# Side-chain replacements in a minibinder against RNA pyrophosphohydrolase

## Sequences and site

Target, RNA pyrophosphohydrolase from Gammaproteobacteria: MIDRDGFRPNVGIILLDNAGQVFWAKRTRGNGWQFPQGGINTDESPEEAMFRELYEEVGLKPHHVDVLGSTPGWLKYQLPKKFHKRDSDPSFVGQKQVYYLLKLLEDESKVDFNTTQKPEFEDYRWVNFWYPAENVIHFKKGVYKRALKHLEFLTKQI

Starting 84-residue minibinder: VTPRQRRRARALLRAAIRVLRRRGFRDEADLFDAHPDAVIDFYFALRGGPDEDDDFDLDPDTRDEMLARYFRVLARLFRRRLAQ

Co-folded model of the target and the binder:
Amino acid sequence: MIDRDGFRPNVGIILLDNAGQVFWAKRTRGNGWQFPQGGINTDESPEEAMFRELYEEVGLKPHHVDVLGSTPGWLKYQLPKKFHKRDSDPSFVGQKQVYYLLKLLEDESKVDFNTTQKPEFEDYRWVNFWYPAENVIHFKKGVYKRALKHLEFLTKQI
Amino acid sequence: VTPRQRRRARALLRAAIRVLRRRGFRDEADLFDAHPDAVIDFYFALRGGPDEDDDFDLDPDTRDEMLARYFRVLARLFRRRLAQ
């Protein structure tokens, strides 16, 4: 569902390990590495969408993580037209995202990319907290910097 | 920090206090009410500068939950600063 300004609601996931590093995942299709993310369905809260995407993309259940916090509202980015789906709505401009900061409470062996028939990711690494802001595809760098800046102080709970 | 940036931070602080009170976090709200300028300065220091504008068109209950969680952490850290 696209809003009046052409932005699709979406959640992102920043998952910490015990060392304060973040989960950085390689897409099965397409190019590059990113945080887990996904669209918010009609009648789904952002938190519900976050836990659904966490399970679908990373194989983790709610009790496997601690929710440290989230960004306080939408962070928007425009998607260049060459990355639009062929049948996308002509009014589509980009995504608007809420990012959740989570901490893994279990061993990383609980990560499972094969919970669905079409895995989103095929590999992952733990990287420094700020690494993704400089290493994600260019049109997401601004949103990543803003999300990490908003959430960094929440890591001091751990 | 510009006067405009500081005015926005005050507006955010007032919103935070309202959200904390609505969610029953009276101690945190009272802390912020007692030290408004110090809280703003502490917030800027933690974030490395003033906020950018964000879109807040989430439904009110969902947004309040997120903001309360966010500001409860800020209150805890600020309280530690005051104790030192």

The site combined a target helix bearing R146, K149, H150 and F153 with a strand-and-loop segment running from V67 to K76, flanked by P46, E47 and V98. The binder engaged it through helix 3, helix 4 and the acidic loop between them. All structures and binding effects were model predictions, and experiments might show otherwise.

Each candidate carried one replacement and was compared with the parent sequence, the best design at that point.

## Helix 3 and the loop near target H150

For the R47D variant, the predicted strength of binding persisted, and the parent sequence stayed in place. In binder helix 3, R47 had lain against target H150 and hydrogen-bonded to it, close to the like charge of target K149. Aspartate kept the H150 contacts and removed the charge conflict, so relieving that repulsion was apparently not enough.

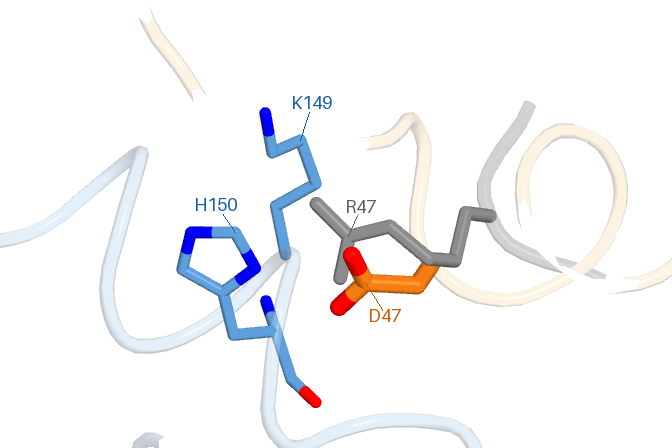
R47D near target K149 and H150, with the old side chain in gray, the new one in orange and target residues in blue. Throughout, dashed lines are the polar contacts of just the one model drawn; the text follows the consensus of the predictions, so the two can differ.

The D54F variant's engagement with the target likely intensified, and it became the parent sequence. D54, in the binder loop, had formed a salt bridge with target R146 and a hydrogen bond to H150. Phenylalanine instead rested against target P72 and H150. Covering these rings with an aromatic side chain probably returned more than the polar pairings, which compete with water.

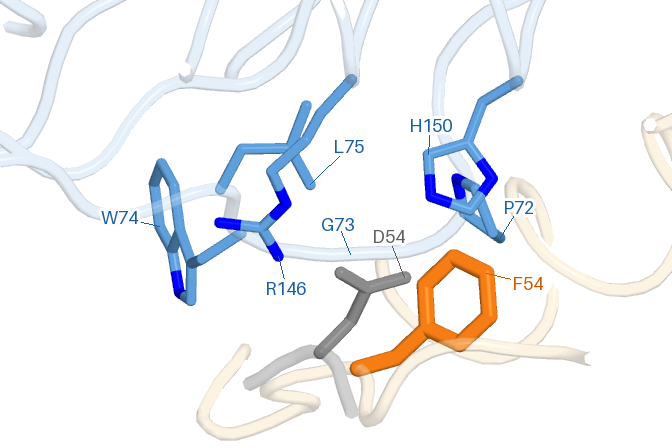
D54F with target P72, G73, W74, L75, R146 and H150.

## Helix 4, the loop and helix 2

When M66N was introduced, the modelled complex was weaker. In binder helix 4, M66 had nestled against target P72 and V98, whereas asparagine only grazed that region. The short, polar amide seemed a poor fit for this nonpolar patch. Binder E52 also lost a salt bridge to target R146.

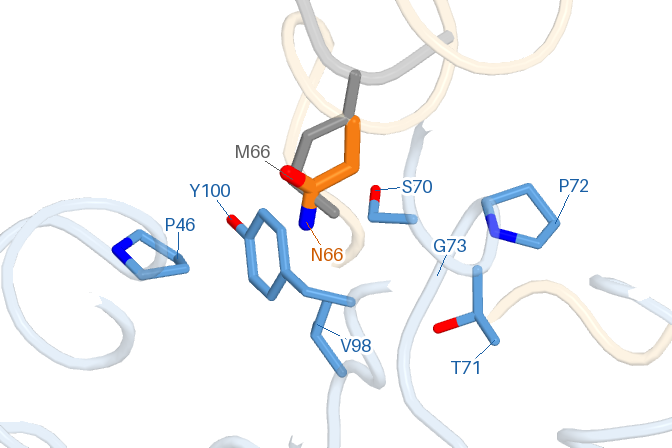
M66N among target P46, S70, T71, P72, V98 and Y100.

For the D57T variant, the computed strength of binding shrank. The backbone of binder loop residue D57 had hydrogen-bonded to target W74, but threonine made only glancing contact with W74 and K96. Its branched side chain may have disfavored the loop shape needed for that bond.

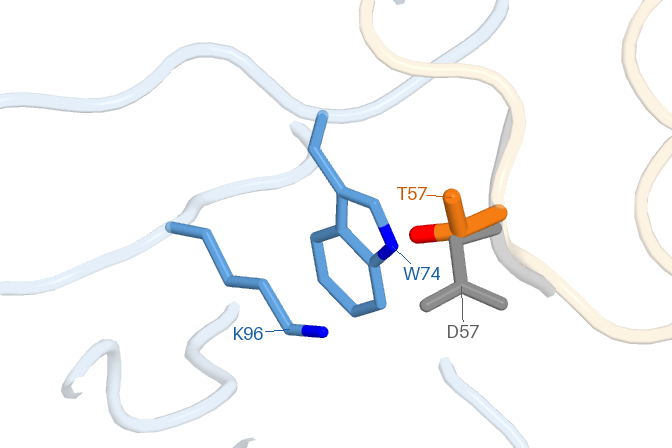
D57T beside target W74 and K96.

The F32L variant's engagement with the target likely faded. Neither residue at this position in binder helix 2 made sustained contact with the target, so the contacts did not explain the result. An effect on the binder's own fold was possible.

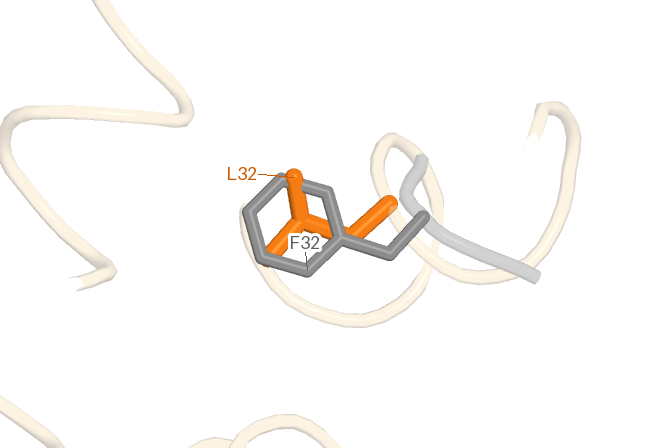
F32L, with no target residue close enough to be drawn.

When R69F was introduced, the predicted complex was weaker. R69, in binder helix 4, had formed a salt bridge with target E47. Phenylalanine lay against target V67, G69, S70 and Y100, but this added surface apparently did not repay the lost charge pair. The binder's E52 salt bridge and D57 backbone bond also disappeared.

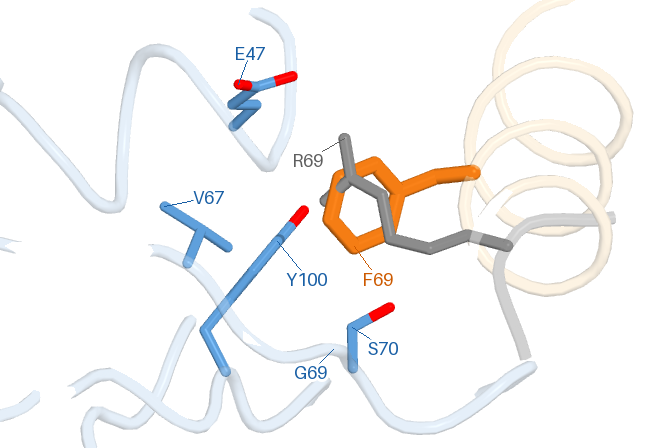
R69F with target E47, V67, G69, S70 and Y100.

## The interface around target P72 and W74

For the F56R variant, the predicted strength of binding grew, and it replaced the parent sequence. F56, in the binder loop, had covered target P72 and G73, while arginine merely brushed P72. The benefit may have been indirect: binder M66 gained contact with target P46, R69 reached target V67, and Y70 gained a hydrogen bond to target H150. These changes suggested that helix 4 seated better without the ring.

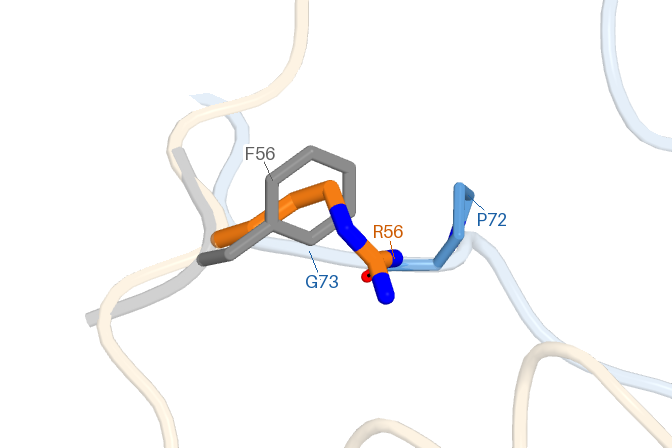
F56R next to target P72 and G73.

Applied to this new parent sequence, M66N likely made engagement with the target fade. Methionine had spanned target P46, P72 and V98; asparagine again made only marginal contact, and the binder shifted on the target. The result in both backgrounds pointed to a need for nonpolar reach here.

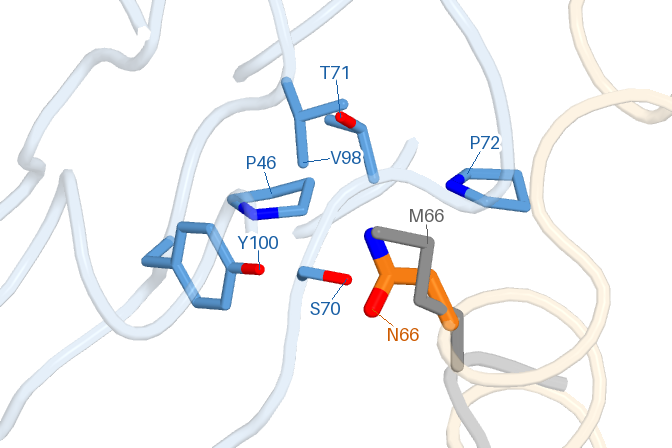
M66N with target P46, S70, T71, P72, V98 and Y100.

When D55M was introduced, the complex was predicted to be far weaker, and the binder could not be placed reliably. Binder loop residue D55 had lain against target W74 and K76, with a backbone-to-backbone hydrogen bond to the former and a salt bridge to the latter. Methionine cannot form that salt bridge, whose loss may have unmoored the loop.

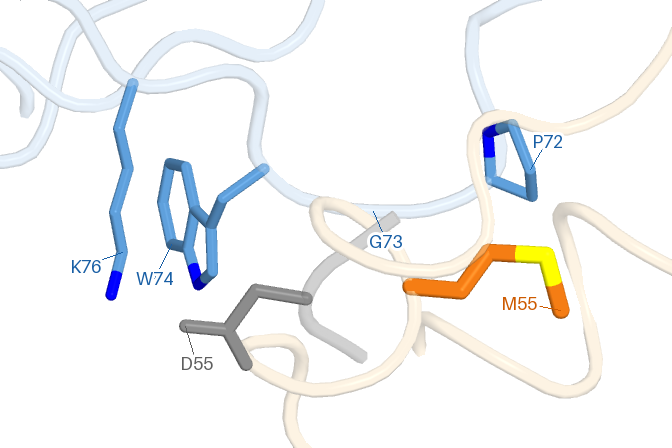
D55M, laid onto the parent sequence's pose, with target P72, G73, W74 and K76.

## Helix 3, the loop and helix 4 across the site

For the L46A variant, the modelled strength of binding shrank. L46, in binder helix 3, had contacted target F153 and K156, whereas alanine reached only F153. The methyl group probably covered too little of the target helix. Binder E52 also lost its salt bridge.

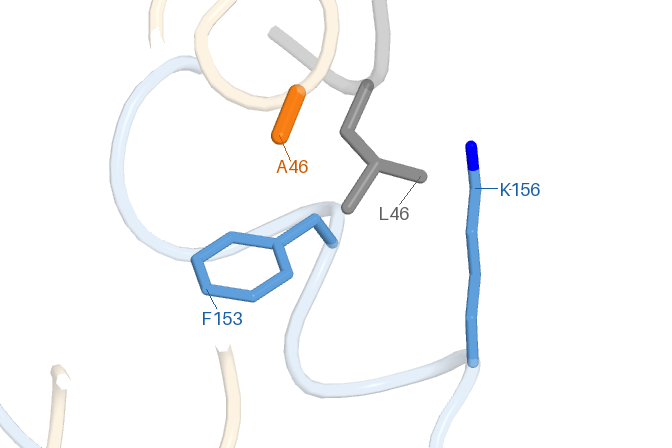
L46A against target F153 and K156.

The F54D variant's engagement with the target likely faded sharply. In this parent sequence, binder F54 had occupied a niche formed by target T71, P72, G73, L75 and H150. The restored aspartate left it and took on the W74 backbone bond and K76 salt bridge characteristic of binder D55. The loop appeared to have slipped by one residue, and these polar contacts evidently did not make up for the ring.

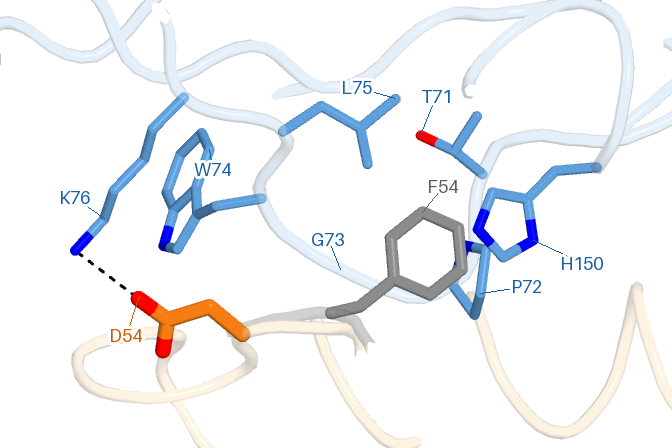
F54D with target T71, P72, G73, W74, L75, K76 and H150.

When R69N was introduced, the computed complex was weaker. Binder R69 had paired with target E47 while lying along V67 and G69; asparagine held no lasting contact. Binder Y70 also lost close contact with target H150 and L154. Together with R69F, this suggested that the position benefited from a long, positively charged side chain.

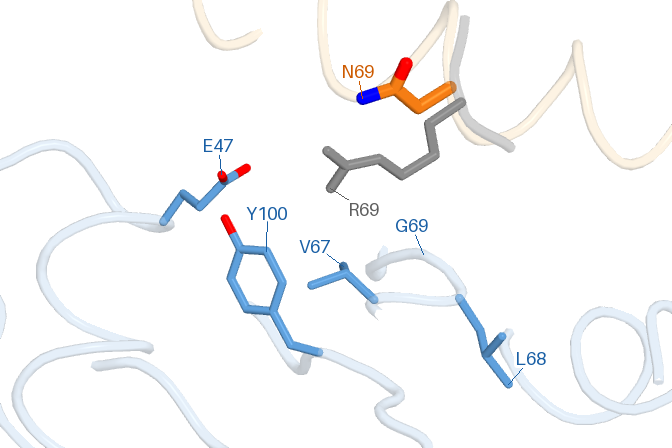
R69N near target E47, V67, L68, G69 and Y100.

## The loop and helix 3 along the target helix

For the E52W variant, the predicted strength of binding shrank greatly. E52, in the binder loop, had lain against target R146 and formed a salt bridge with it. Tryptophan found no stable partner, and binder M66, R69 and Y70 each lost contacts. Removing the acid opposite R146 while adding bulk may have disturbed the wider interface.

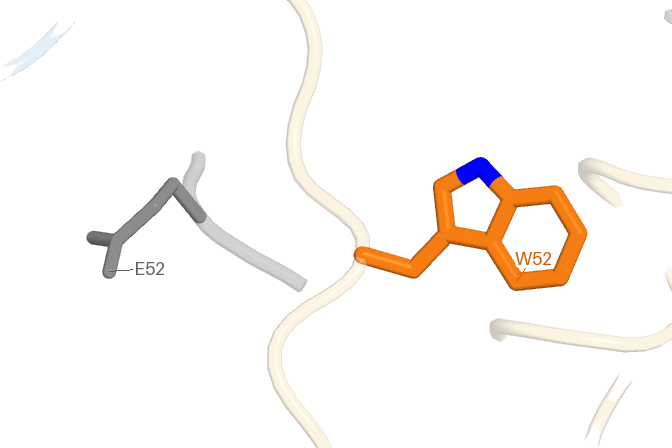
E52W, with the old binder laid onto the new pose and no target residue close enough to be drawn.

The F54N variant's engagement with the target likely fell steeply, and no dependable binding arrangement emerged. Asparagine lacks the broad face with which binder F54 had covered target P72, L75 and H150. Because neutral asparagine and charged aspartate both fared poorly, the missing ring was a likelier cause than charge.

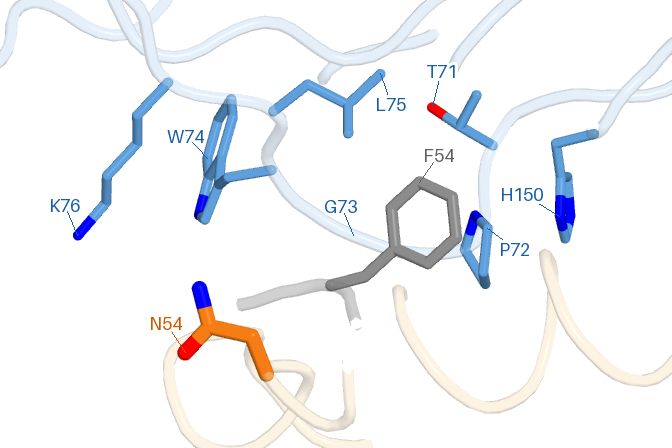
F54N, laid onto the parent sequence's pose, with target T71, P72, G73, W74, L75, K76 and H150.

When R47A was introduced, the modelled complex was far tighter, and this candidate became the parent sequence. Binder R47 had hydrogen-bonded to target H150 but sat near the positive K149. Alanine fitted against target F153 and bonded to H150 through its backbone.

The binder loop rearranged as well. G49 gained a backbone bond to target H150, and D51 took over the R146 salt bridge from E52, while the backbone bonds of D53 and D55 were lost. Since R47D had also removed the repulsion without benefit, albeit in an earlier background, alanine's small, nonpolar side chain probably contributed by allowing a closer fit.

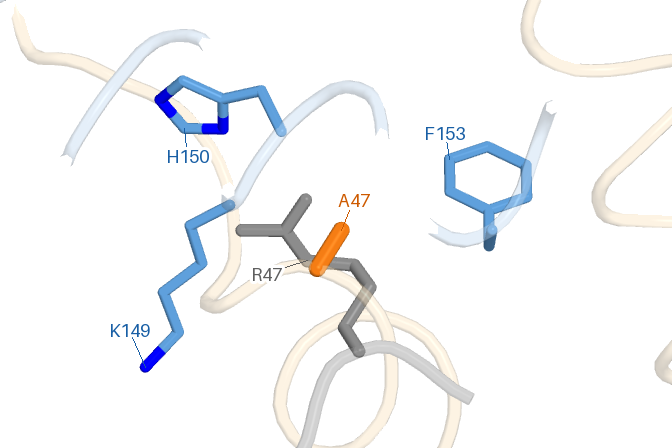
R47A with target K149, H150 and F153.

## Helix 4 and the loop near target P72 and L75

For the L67K variant, the expected strength of binding shrank. Both leucine and lysine at this position in binder helix 4 only skimmed target P72, so direct contacts explained little. Binder Y70 lost close contact with target H150, which hinted that leucine had helped position its neighbors.

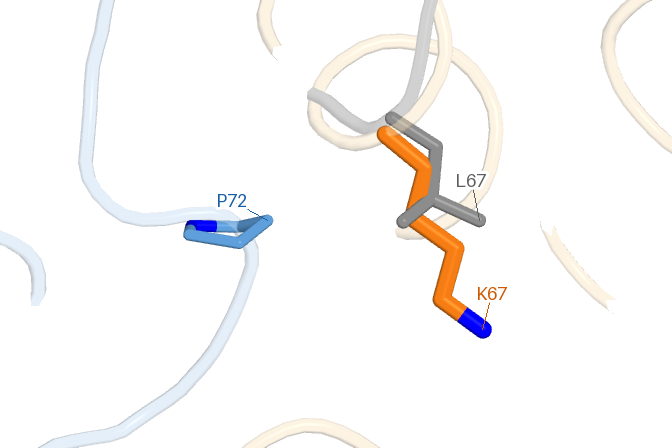
L67K beside target P72.

The D51S variant's engagement with the target likely dropped markedly. Binder loop residue D51 had rested against target L75 and formed the salt bridge with R146. Serine, shorter and uncharged, stayed at the fringe of both. Binder F54 and Y70 also lost contact with target W74 and H150, respectively, suggesting that the charge pair had steadied the surrounding interface.

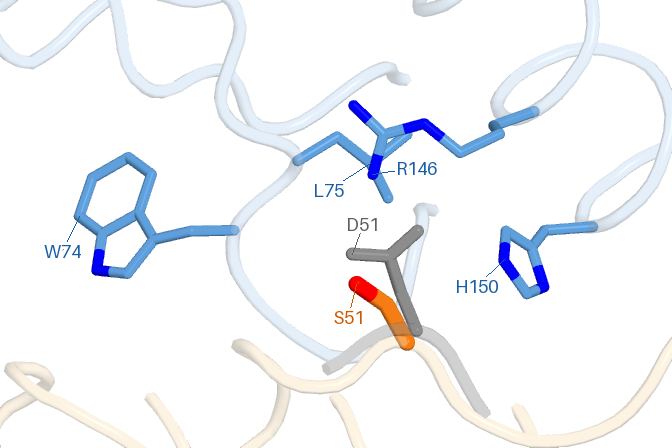
D51S with target W74, L75, R146 and H150.

## The overall best design

The best design carried D54F, F56R and R47A. It was predicted to bind far better than the starting sequence, with a confidently modelled interface.

Its sequence: VTPRQRRRARALLRAAIRVLRRRGFRDEADLFDAHPDAVIDFYFALAGGPDEDFDRDLDPDTRDEMLARYFRVLARLFRRRLAQ

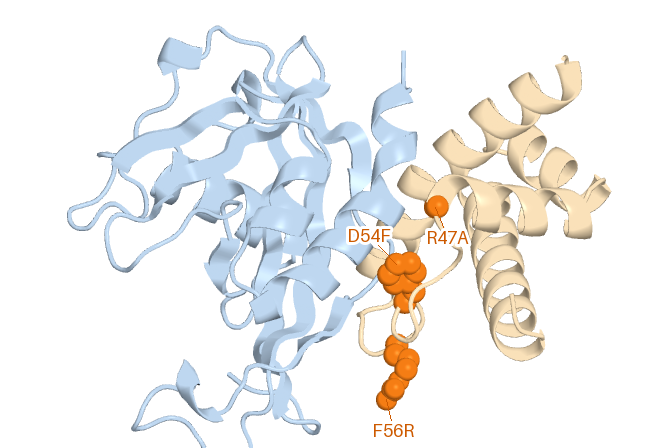
The final complex, with the target in pale blue, the binder in pale orange and the side chains that differ from the start as orange spheres.

## What the target wants from a binder

The predictions favored a nonpolar center with paired charges around it. At the center, binder position 54 called for an aromatic ring among target P72, L75 and H150, and position 66 for a long nonpolar chain across target P46, P72 and V98. Against target F153, leucine suited binder position 46 and alanine position 47. Binder Y70, V73, L74 and L77 also contacted F153, although they were never varied.

Around this center, the models favored an acid opposite target R146, supplied first by binder D54, then E52 and finally D51, and arginine at binder position 69 opposite target E47. An acid near target K76 also appeared useful, with binder D53 succeeding D55 in that role. Aspartate at binder position 57 preserved a backbone bond to target W74.

The predictions argued against small polar residues at binder positions 54 and 66, and against replacing a salt-bridge partner with an uncharged residue unless, as with D54F, the new side chain fitted well and another acid could take over. Added hydrophobic bulk was no general remedy, since arginine outperformed phenylalanine at positions 56 and 69. Binder F32 and L67 were also best retained despite little or no contact with the target.